Our target was region 4 of sigma-70 from Actinomycetes. The site was a set of strands, with a loop and a helix beside them.

Here is the target sequence: MNEFRVTAQRSGGWWALEIEGPGLRRPAHTQARRLDQVEETVRDLLAVRFDADIDGRPATTWQITVVPVLGEELAAEVTRTREIRREADRLRDDAVNHSREAARRLHEQGLPHRDIGVLLGVSHQAVSKLLAG

And here is the starting design, a 78-residue minibinder: MKIEKYIRKPKKYIFDVYISEKPKKYLVKVLIFKGGKIIFESIWALTKEEYNKMSLEEVIEKAIKRAIEYNELFKKLR

Backbone model:
Amino acid sequence: MNEFRVTAQRSGGWWALEIEGPGLRRPAHTQARRLDQVEETVRDLLAVRFDADIDGRPATTWQITVVPVLGEELAAEVTRTREIRREADRLRDDAVNHSREAARRLHEQGLPHRDIGVLLGVSHQAVSKLLAG
Amino acid sequence: MKIEKYIRKPKKYIFDVYISEKPKKYLVKVLIFKGGKIIFESIWALTKEEYNKMSLEEVIEKAIKRAIEYNELFKKLR
């Protein structure tokens, strides 16, 4: 498995990149304008440097891990923000699942979609969607 | 594939600059030497348009300046 690690440091409106991995006797350095361009930029560079192959594996199979360097405070803030977002997504999924189950049970009791909607705090159209799924 | 090599020696360093023409871009590689050993490698990818807007000396000068800047930047991380 060809695995490359790219450390990205913000500098002068660019991300300066340090690339480490198999076939590199010492780290190679380059740059990208945006973080979402880093993987493609590095893959293209390495493909040219190694003539598209390392050990007969094409460049598209190379694993490129991008590690942006942030100050300790900002890195912690980003980590916490991502954790909060992940929890919100989980809770949203839980709410949908519980709502679907409740709607099904209420429907089995003979309640119309409008009454189910009042009970669950959603529109009757949302109830219909829950019961269709 | 055409590769051209240039050498510069400001201060205590030697800079080997390699310019390679590729189908869609130029790659400008800089090796920094100190005491006869390579201490840093930098590759600056330029579109054909970006490269052609500069003189050869401007390309070399800017590539060296960038290599020096990045060498210092990543040295502090270690």
């Amino acid at each position: 498995m060809n695995e490359f690690r790219v450390t990205a440091q913000r500098s002068g409106g660019w991300w300066a990149l340090e690339i480490e991995g198999p076939g590199l006797r010492r780290p190679a350095h380059t740059q990208a304008r945006r973080l979402d361009q880093v993987e493609e930029t590095v893959r293209d560079l390495l493909a040219v440097r190694f003539d598209a192959d390392i050990d007969g594996r094409p460049a598209t199979t190379w694993q490129i891990t991008v590690v942006p360097v942030l100050g300790e405070e900002l890195a912690a803030e980003v980590t916490r923000t991502r954790e909060i977002r992940r929890e919100a997504d989980r809770l949203r999924d839980d709410a949908v699942n519980h709502s679907r189950e409740a709607a099904r049970r209420l429907h089995e009791q003979g309640l119309p979609h409008r009454d189910i909607g009042v009970l669950l705090g959603v529109s009757h159209q949302a109830v219909s969607k829950l019961l269709a799924g | 594939m055409k590769i051209e090599k240039y050498i510069r020696k400001p201060k205590k360093y030697i800079f080997d600059v390699y310019i390679s023409e590729k189908p869609k871009k130029y790659l400008v590689k800089v090796l920094i030497f100190k005491g006869g050993k390579i201490i840093f490698e930098s590759i600056w990818a330029l579109t054909k348009e970006e490269y052609n807007k500069m003189s050869l000396e401007e390309v070399i000068e800017k590539a060296i300046k960038r290599a020096i800047e990045y060498n210092e930047l990543f040295k502090k991380l270690r």

All the structures and binding outcomes you will meet were computed, not measured.

At the start, the binder's fourth strand paired with the target, its E41 and I43 making backbone hydrogen bonds to target H29. The binder's second helix lay across the target's strands, while binder K22 and L27 met the target's helix. Every swap was in the binder, and each mutant was built on and compared with the best design so far, the incumbent.

We begin with L73E, in the second helix, which was predicted to weaken binding sharply. The leucine had rested against target Q9, and with glutamate the binder could not be placed reliably. A charge was probably costly where a nonpolar side chain had covered the target's surface.

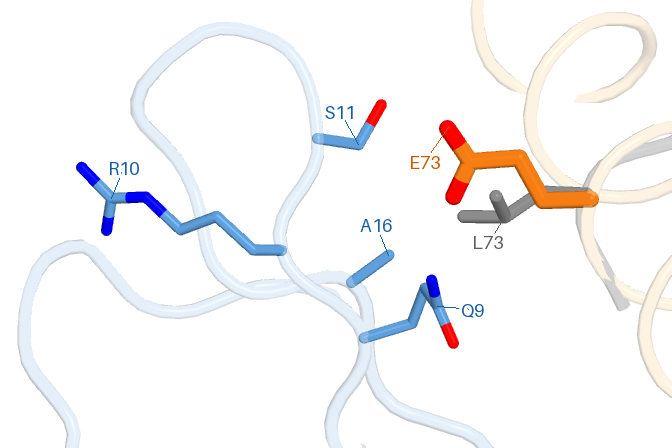
L73E is laid onto the earlier design's pose, with the old side chain in gray, the new one in orange, and target Q9, R10, S11 and A16 in blue. In every panel, a dashed line is a polar contact in that particular model; some don't hold up in repeat predictions, and the text doesn't count them.

One residue along, F74D was predicted to weaken binding. The phenylalanine had spanned target Q9, A16, L17, E18 and H29, and the mutant had no dependable bound arrangement. Aspartate was presumably too short and polar to cover that patch, and target E18 may have repelled it.

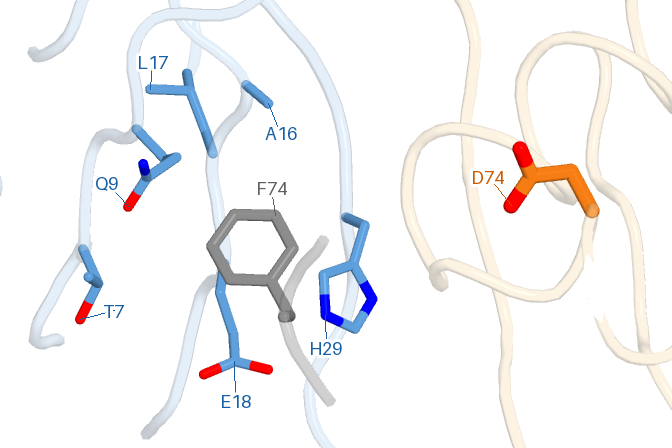
F74D is laid onto the earlier design's pose, beside target Q9, A16, L17, E18 and H29.

Next came I43M in the fourth strand, F74E in the second helix and R78N at the tail, together predicted to weaken binding greatly. In the incumbent, I43 had touched target L45, and R78 had formed a salt bridge with target E18. The mutant's placement was uncertain. Another acid at binder position 74 was a plausible culprit, but the effects could not be separated.

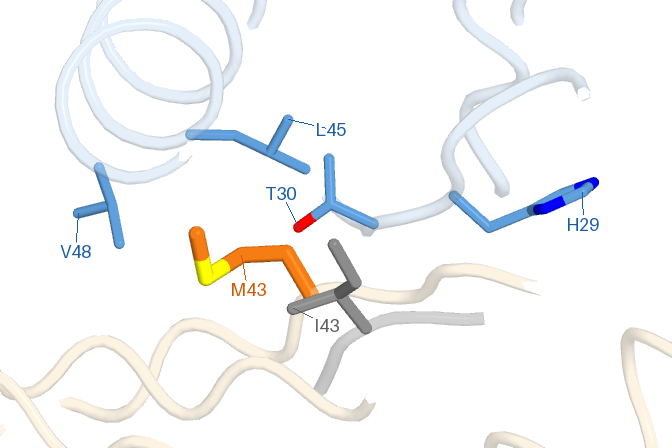
I43M is shown with target H29, T30, L45 and V48.

In the third strand, L27Y was predicted to strengthen binding, and this mutant became the incumbent. Both side chains leaned on target V48, though the broader ring may have fitted the helix better. Binder S42 gained contact with target H29, while the second helix lost some contacts with target Q31, S11 and V69. The contacts alone did not explain the gain.

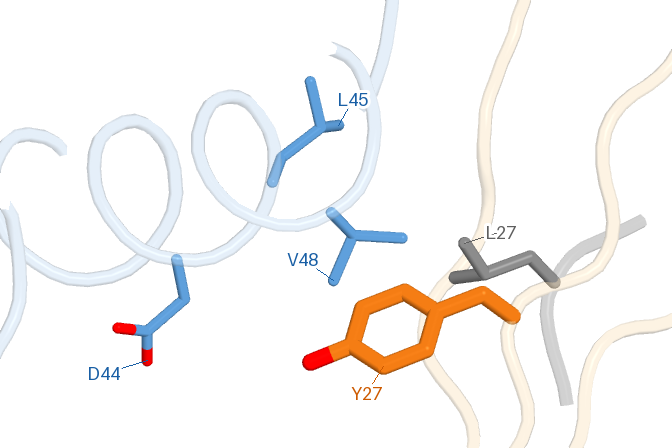
L27Y is shown with target D44, L45 and V48.

For S42F, in the fourth strand, the prediction was stronger binding, so it joined Y27 in the incumbent. Serine had touched target H29, whereas phenylalanine reached target T30 as well. The larger, nonpolar side chain probably buried more surface along the paired strands. Nearby, binder K29 and I43 drew away from target R49.

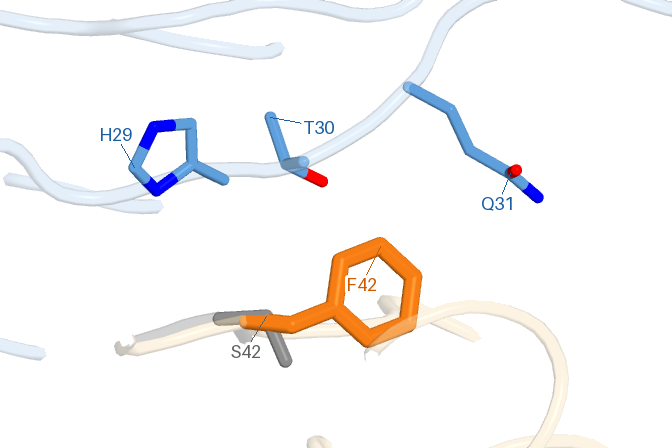
S42F appears beside target H29, T30 and Q31.

Combining Y27W, F42S and Y70V was predicted to weaken binding severely. Tryptophan spread over target D44, L45 and V48, but serine only grazed target H29. In the second helix, valine touched target W14, A16 and H29 while giving up tyrosine's packing and hydrogen bond with target Q31. Undoing S42F probably contributed, although no swap could take all the blame.

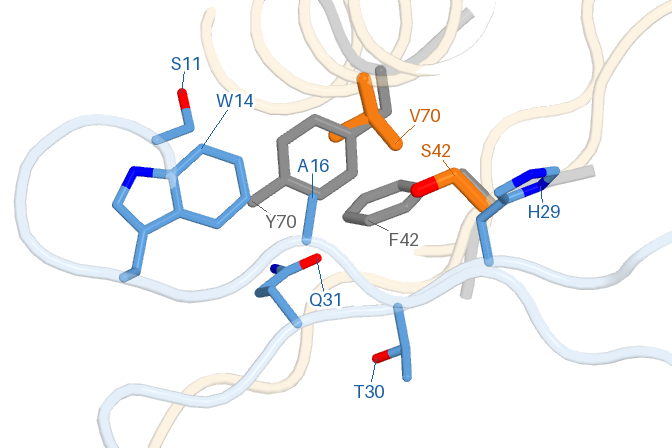
Y70V and F42S are shown with target W14, A16, H29, T30 and Q31.

A mutant with I38D and F40L in the fourth strand, plus R78S, was predicted to weaken binding by a wide margin. Aspartate kept contact with target R26 and added a salt bridge to target R25. Leucine still met target H29, but serine lost the bridge to target E18. That loss, or the missing aromatic ring, may have outweighed the new charge pair.

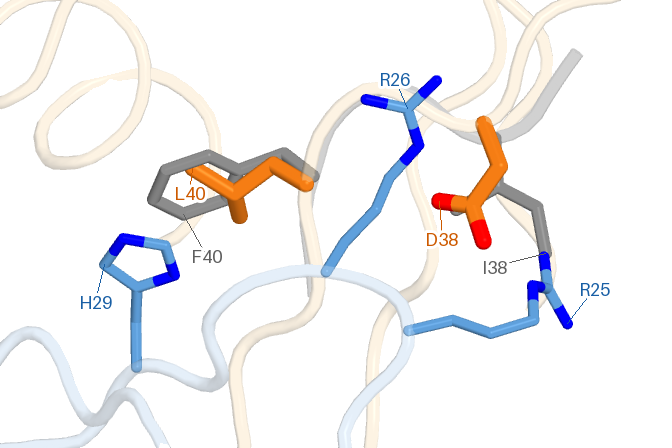
I38D and F40L appear with target R25, R26 and H29.

I43Y on its own left predicted binding about the same, and the incumbent stayed. Tyrosine preserved the strand pairing and the contact with target L45, touched target A28 and hydrogen-bonded to target R49. Elsewhere, binder E41 gained a salt bridge to target R26, but binder I38 lost its backbone bond there, and binder K29 approached the like-charged target R49. These changes may have cancelled out.

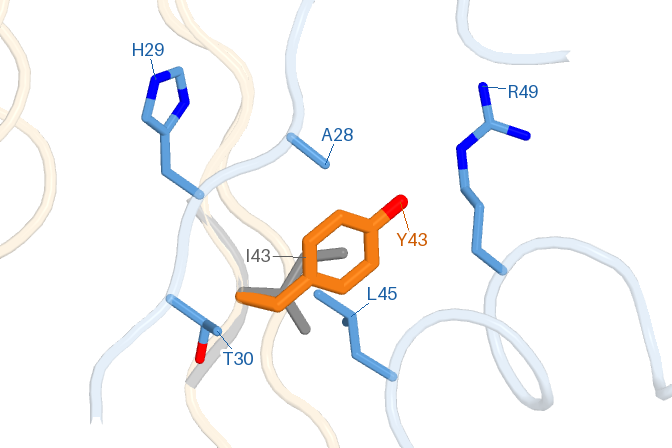
I43Y is shown with target A28, H29, T30, L45 and R49.

Together, Y27S, E41Y and I43Y were predicted to weaken binding. Serine no longer reached target V48, and binder Y41 lay against target R26 but lacked glutamate's salt bridge to target R49. Since I43Y alone had been neutral, the other two swaps were the likelier causes.

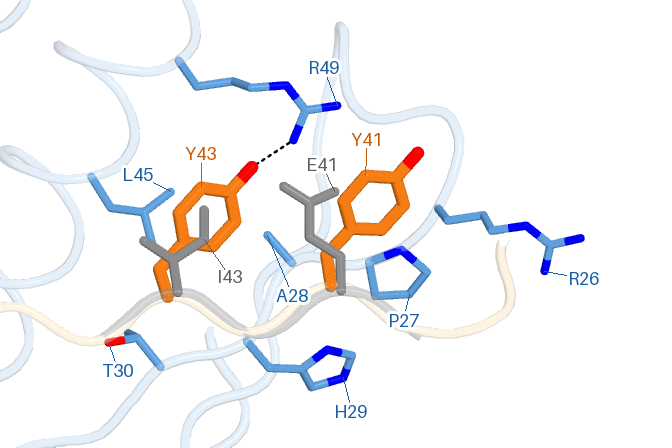
I43Y and E41Y appear with target R26, A28, H29, L45 and R49.

Now take I43Y and A45I in the fourth strand, with R66I in the second helix. This mutant was predicted to strengthen binding, and all three swaps were carried forward. Binder Y43 lay against target L45 and R49, hydrogen-bonding to the arginine. Binder I45 reached target L45, which alanine had not, while binder I66 gave up arginine's hydrogen bond to target Q31.

Their neighbours shifted too: binder Y27 met target L45, binder W44 bonded to target Q31, and binder E41 bridged to target R26. Fuller nonpolar burial of target L45 is an appealing explanation, but neither A45I nor R66I was tested alone.

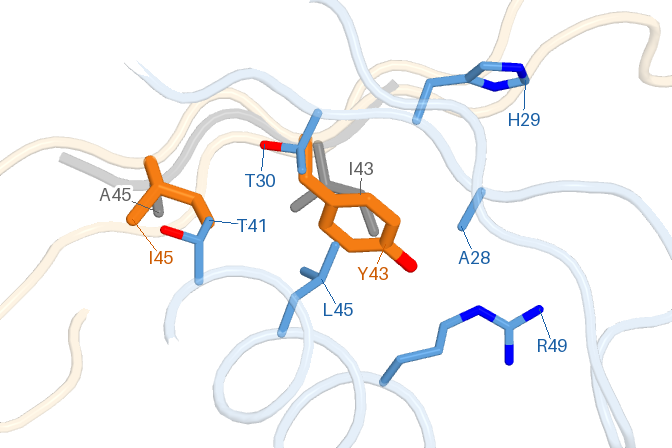
I43Y and A45I are shown with target H29, T30, T41, L45 and R49.

With F42Y, predicted binding hardly moved, and phenylalanine stayed. Tyrosine covered the same target residues, H29 and T30, and added a hydrogen bond to target Q31. Binder W44 lost its own bond to that glutamine, so this may have been an even trade.

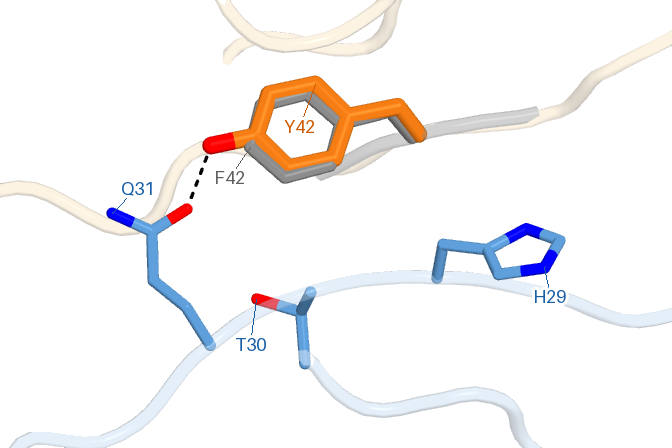
F42Y appears beside target H29, T30 and Q31.

K22V in the second strand, along with F42M and F74R, was predicted to weaken binding. Valine only brushed target V48, where lysine had rested, while methionine kept the contacts with target H29 and T30. Arginine merely skimmed target E18 and H29, leaving most of the phenylalanine's patch uncovered. Like the acidic swaps, this suggested that binder position 74 needed nonpolar bulk.

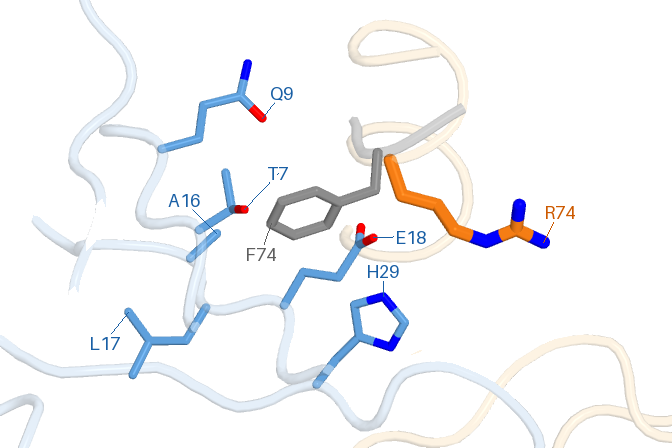
F74R is shown with target Q9, A16, L17, E18 and H29.

L73F was predicted to leave binding essentially unchanged and was not kept. The ring extended from target Q9 to S11 and A16, but binder F74 lost its own contact with target Q9. The neighbouring rings may simply have shared out the same surface.

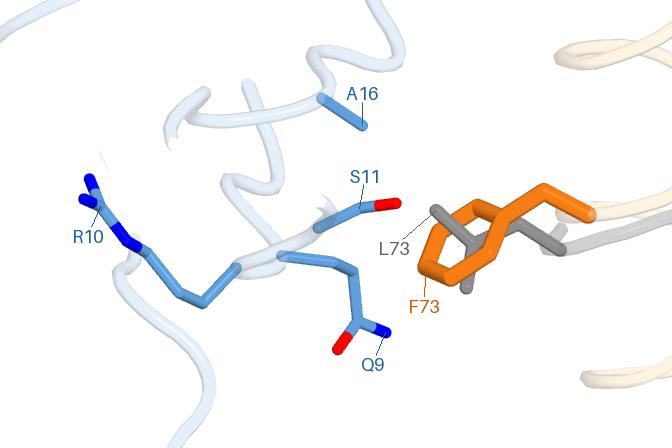
L73F appears with target Q9, R10, S11 and A16.

Back in the fourth strand, F42L made little difference to predicted binding, so the incumbent held. Leucine touched target H29 but not T30, and binder Y43 picked up target A28. Reaching target T30 therefore seemed dispensable, and the earlier gain over serine more likely reflected hydrophobic bulk in general.

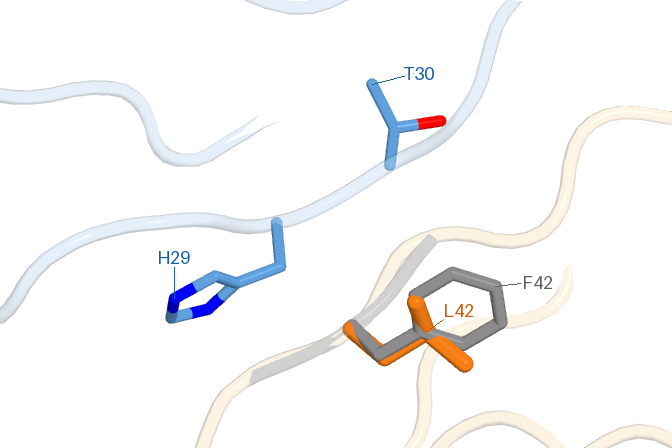
F42L is shown beside target H29 and T30.

I32M in the third strand, with V59I and I68K in the second helix, left predicted binding level and the incumbent in place. None of these positions held a lasting contact with the target, before or after. A salt bridge appeared between binder K25 and target D44, without evident benefit.

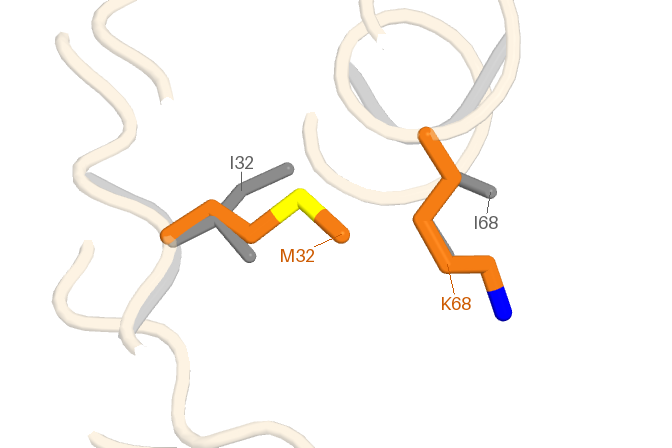
I32M and I68K are shown, with no target residue near enough to draw.

The combination of E41W, E69S and Y70L was predicted to weaken binding. Tryptophan kept the backbone pairing and lay against target R49, but the salt bridges to target R26 and R49 were gone. Serine dropped the incumbent's hydrogen bond to target S11, and leucine kept target A16 while losing Q31. Lost polar interactions probably mattered, though their shares were unclear.

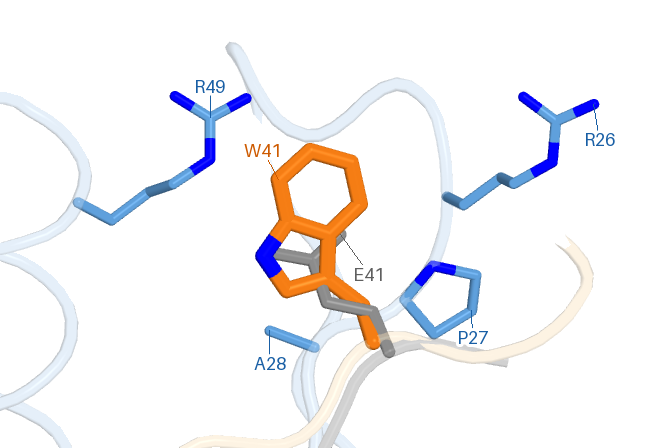
E41W appears with target R26, P27, A28 and R49.

What about F40Y, E41Q and E69Y? Together they were predicted to weaken binding. Binder Y40 still touched target H29, and binder Y69 still bonded to target S11. Glutamine exchanged the salt bridges for hydrogen bonds to the backbone of target R26 and P27. Because glutamine is nearly glutamate's shape without its charge, this pointed to the charge at binder position 41, though it did not isolate it.

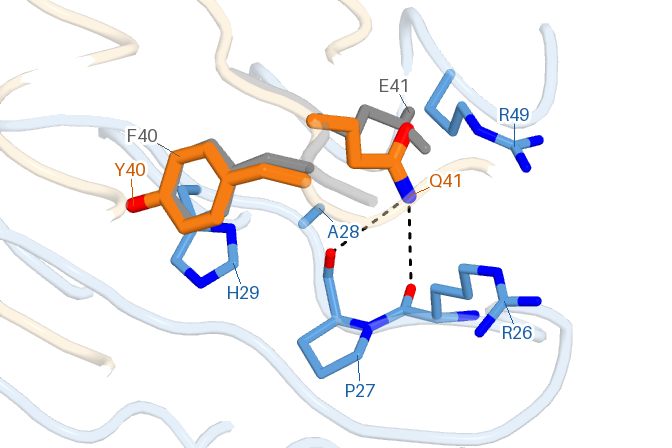
E41Q and F40Y are shown with target R26, P27, A28, H29 and R49.

F15Y, in the second strand, had no appreciable effect on predicted binding and was left behind. Neither ring engaged the target steadily, so the added hydroxyl presumably had nothing to offer the interface.

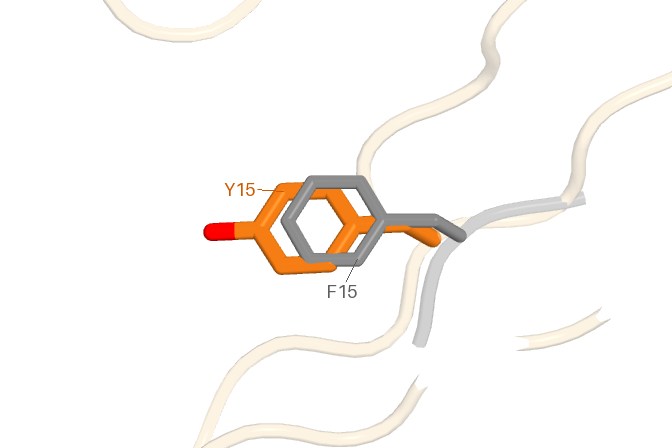
F15Y is shown, with no target residue close enough to include.

A mutant carrying K29E in the third strand, I38P and V59I was predicted to bind much like the incumbent, which stayed. Glutamate removed a positive charge near target R49 but formed no stable contact of its own. Proline rested on target R26 as isoleucine had, and binder position 59 remained off the interface. The apparent repulsion may have cost little, or another swap may have masked its relief.

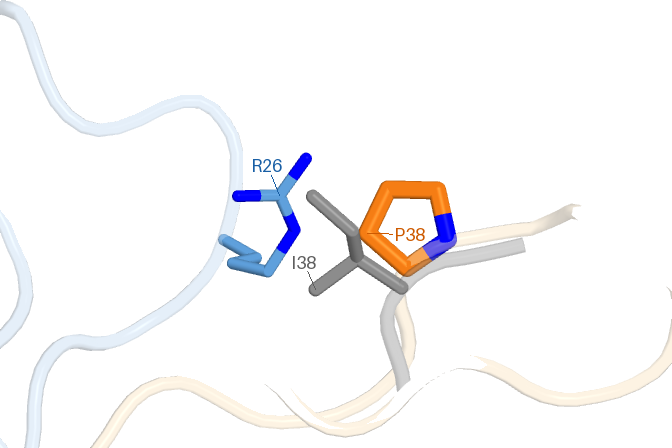
I38P appears beside target R26.

That left the design carrying L27Y, S42F, I43Y, A45I and R66I as the best overall. Its interface was modelled with confidence, and its predicted binding was far stronger than that of the start.

Here is its sequence: MKIEKYIRKPKKYIFDVYISEKPKKYYVKVLIFKGGKIIFEFYWILTKEEYNKMSLEEVIEKAIKIAIEYNELFKKLR

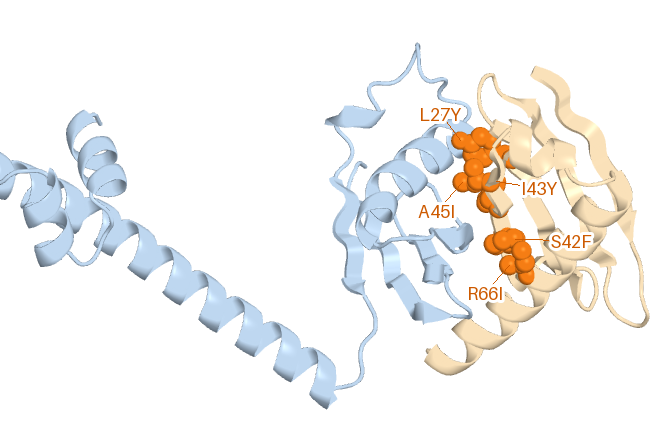
The whole final complex is shown with the target in pale blue, the binder in pale orange and the side chains that differ from the start as orange spheres.

So what did this target want from a binder? The predictions favored a strand paired with the backbone around target H29 and T30. Along that binder strand, they favored glutamate at 41, within reach of target R26 and R49, and a sizeable hydrophobic residue at 42, where phenylalanine, tyrosine and leucine served about equally. Facing target L45 and V48, they favored binder Y27, along with Y43 and I45, a pair whose benefit appeared only in a mutant that also carried I66.

On the binder's second helix, the predictions favored leucine or phenylalanine at 73 and phenylalanine at 74, covering the target's strands. Keeping binder Y70 against target A16 and Q31 also looked preferable, though that evidence came from combined swaps.

They argued against an acid at binder position 73, a charge at 74, a return to serine at 42 and, less directly, losing the charge at 41 or shrinking 27 to serine. Swaps away from the interface offered little, and an extra hydrogen bond or salt bridge was often not enough to strengthen predicted binding.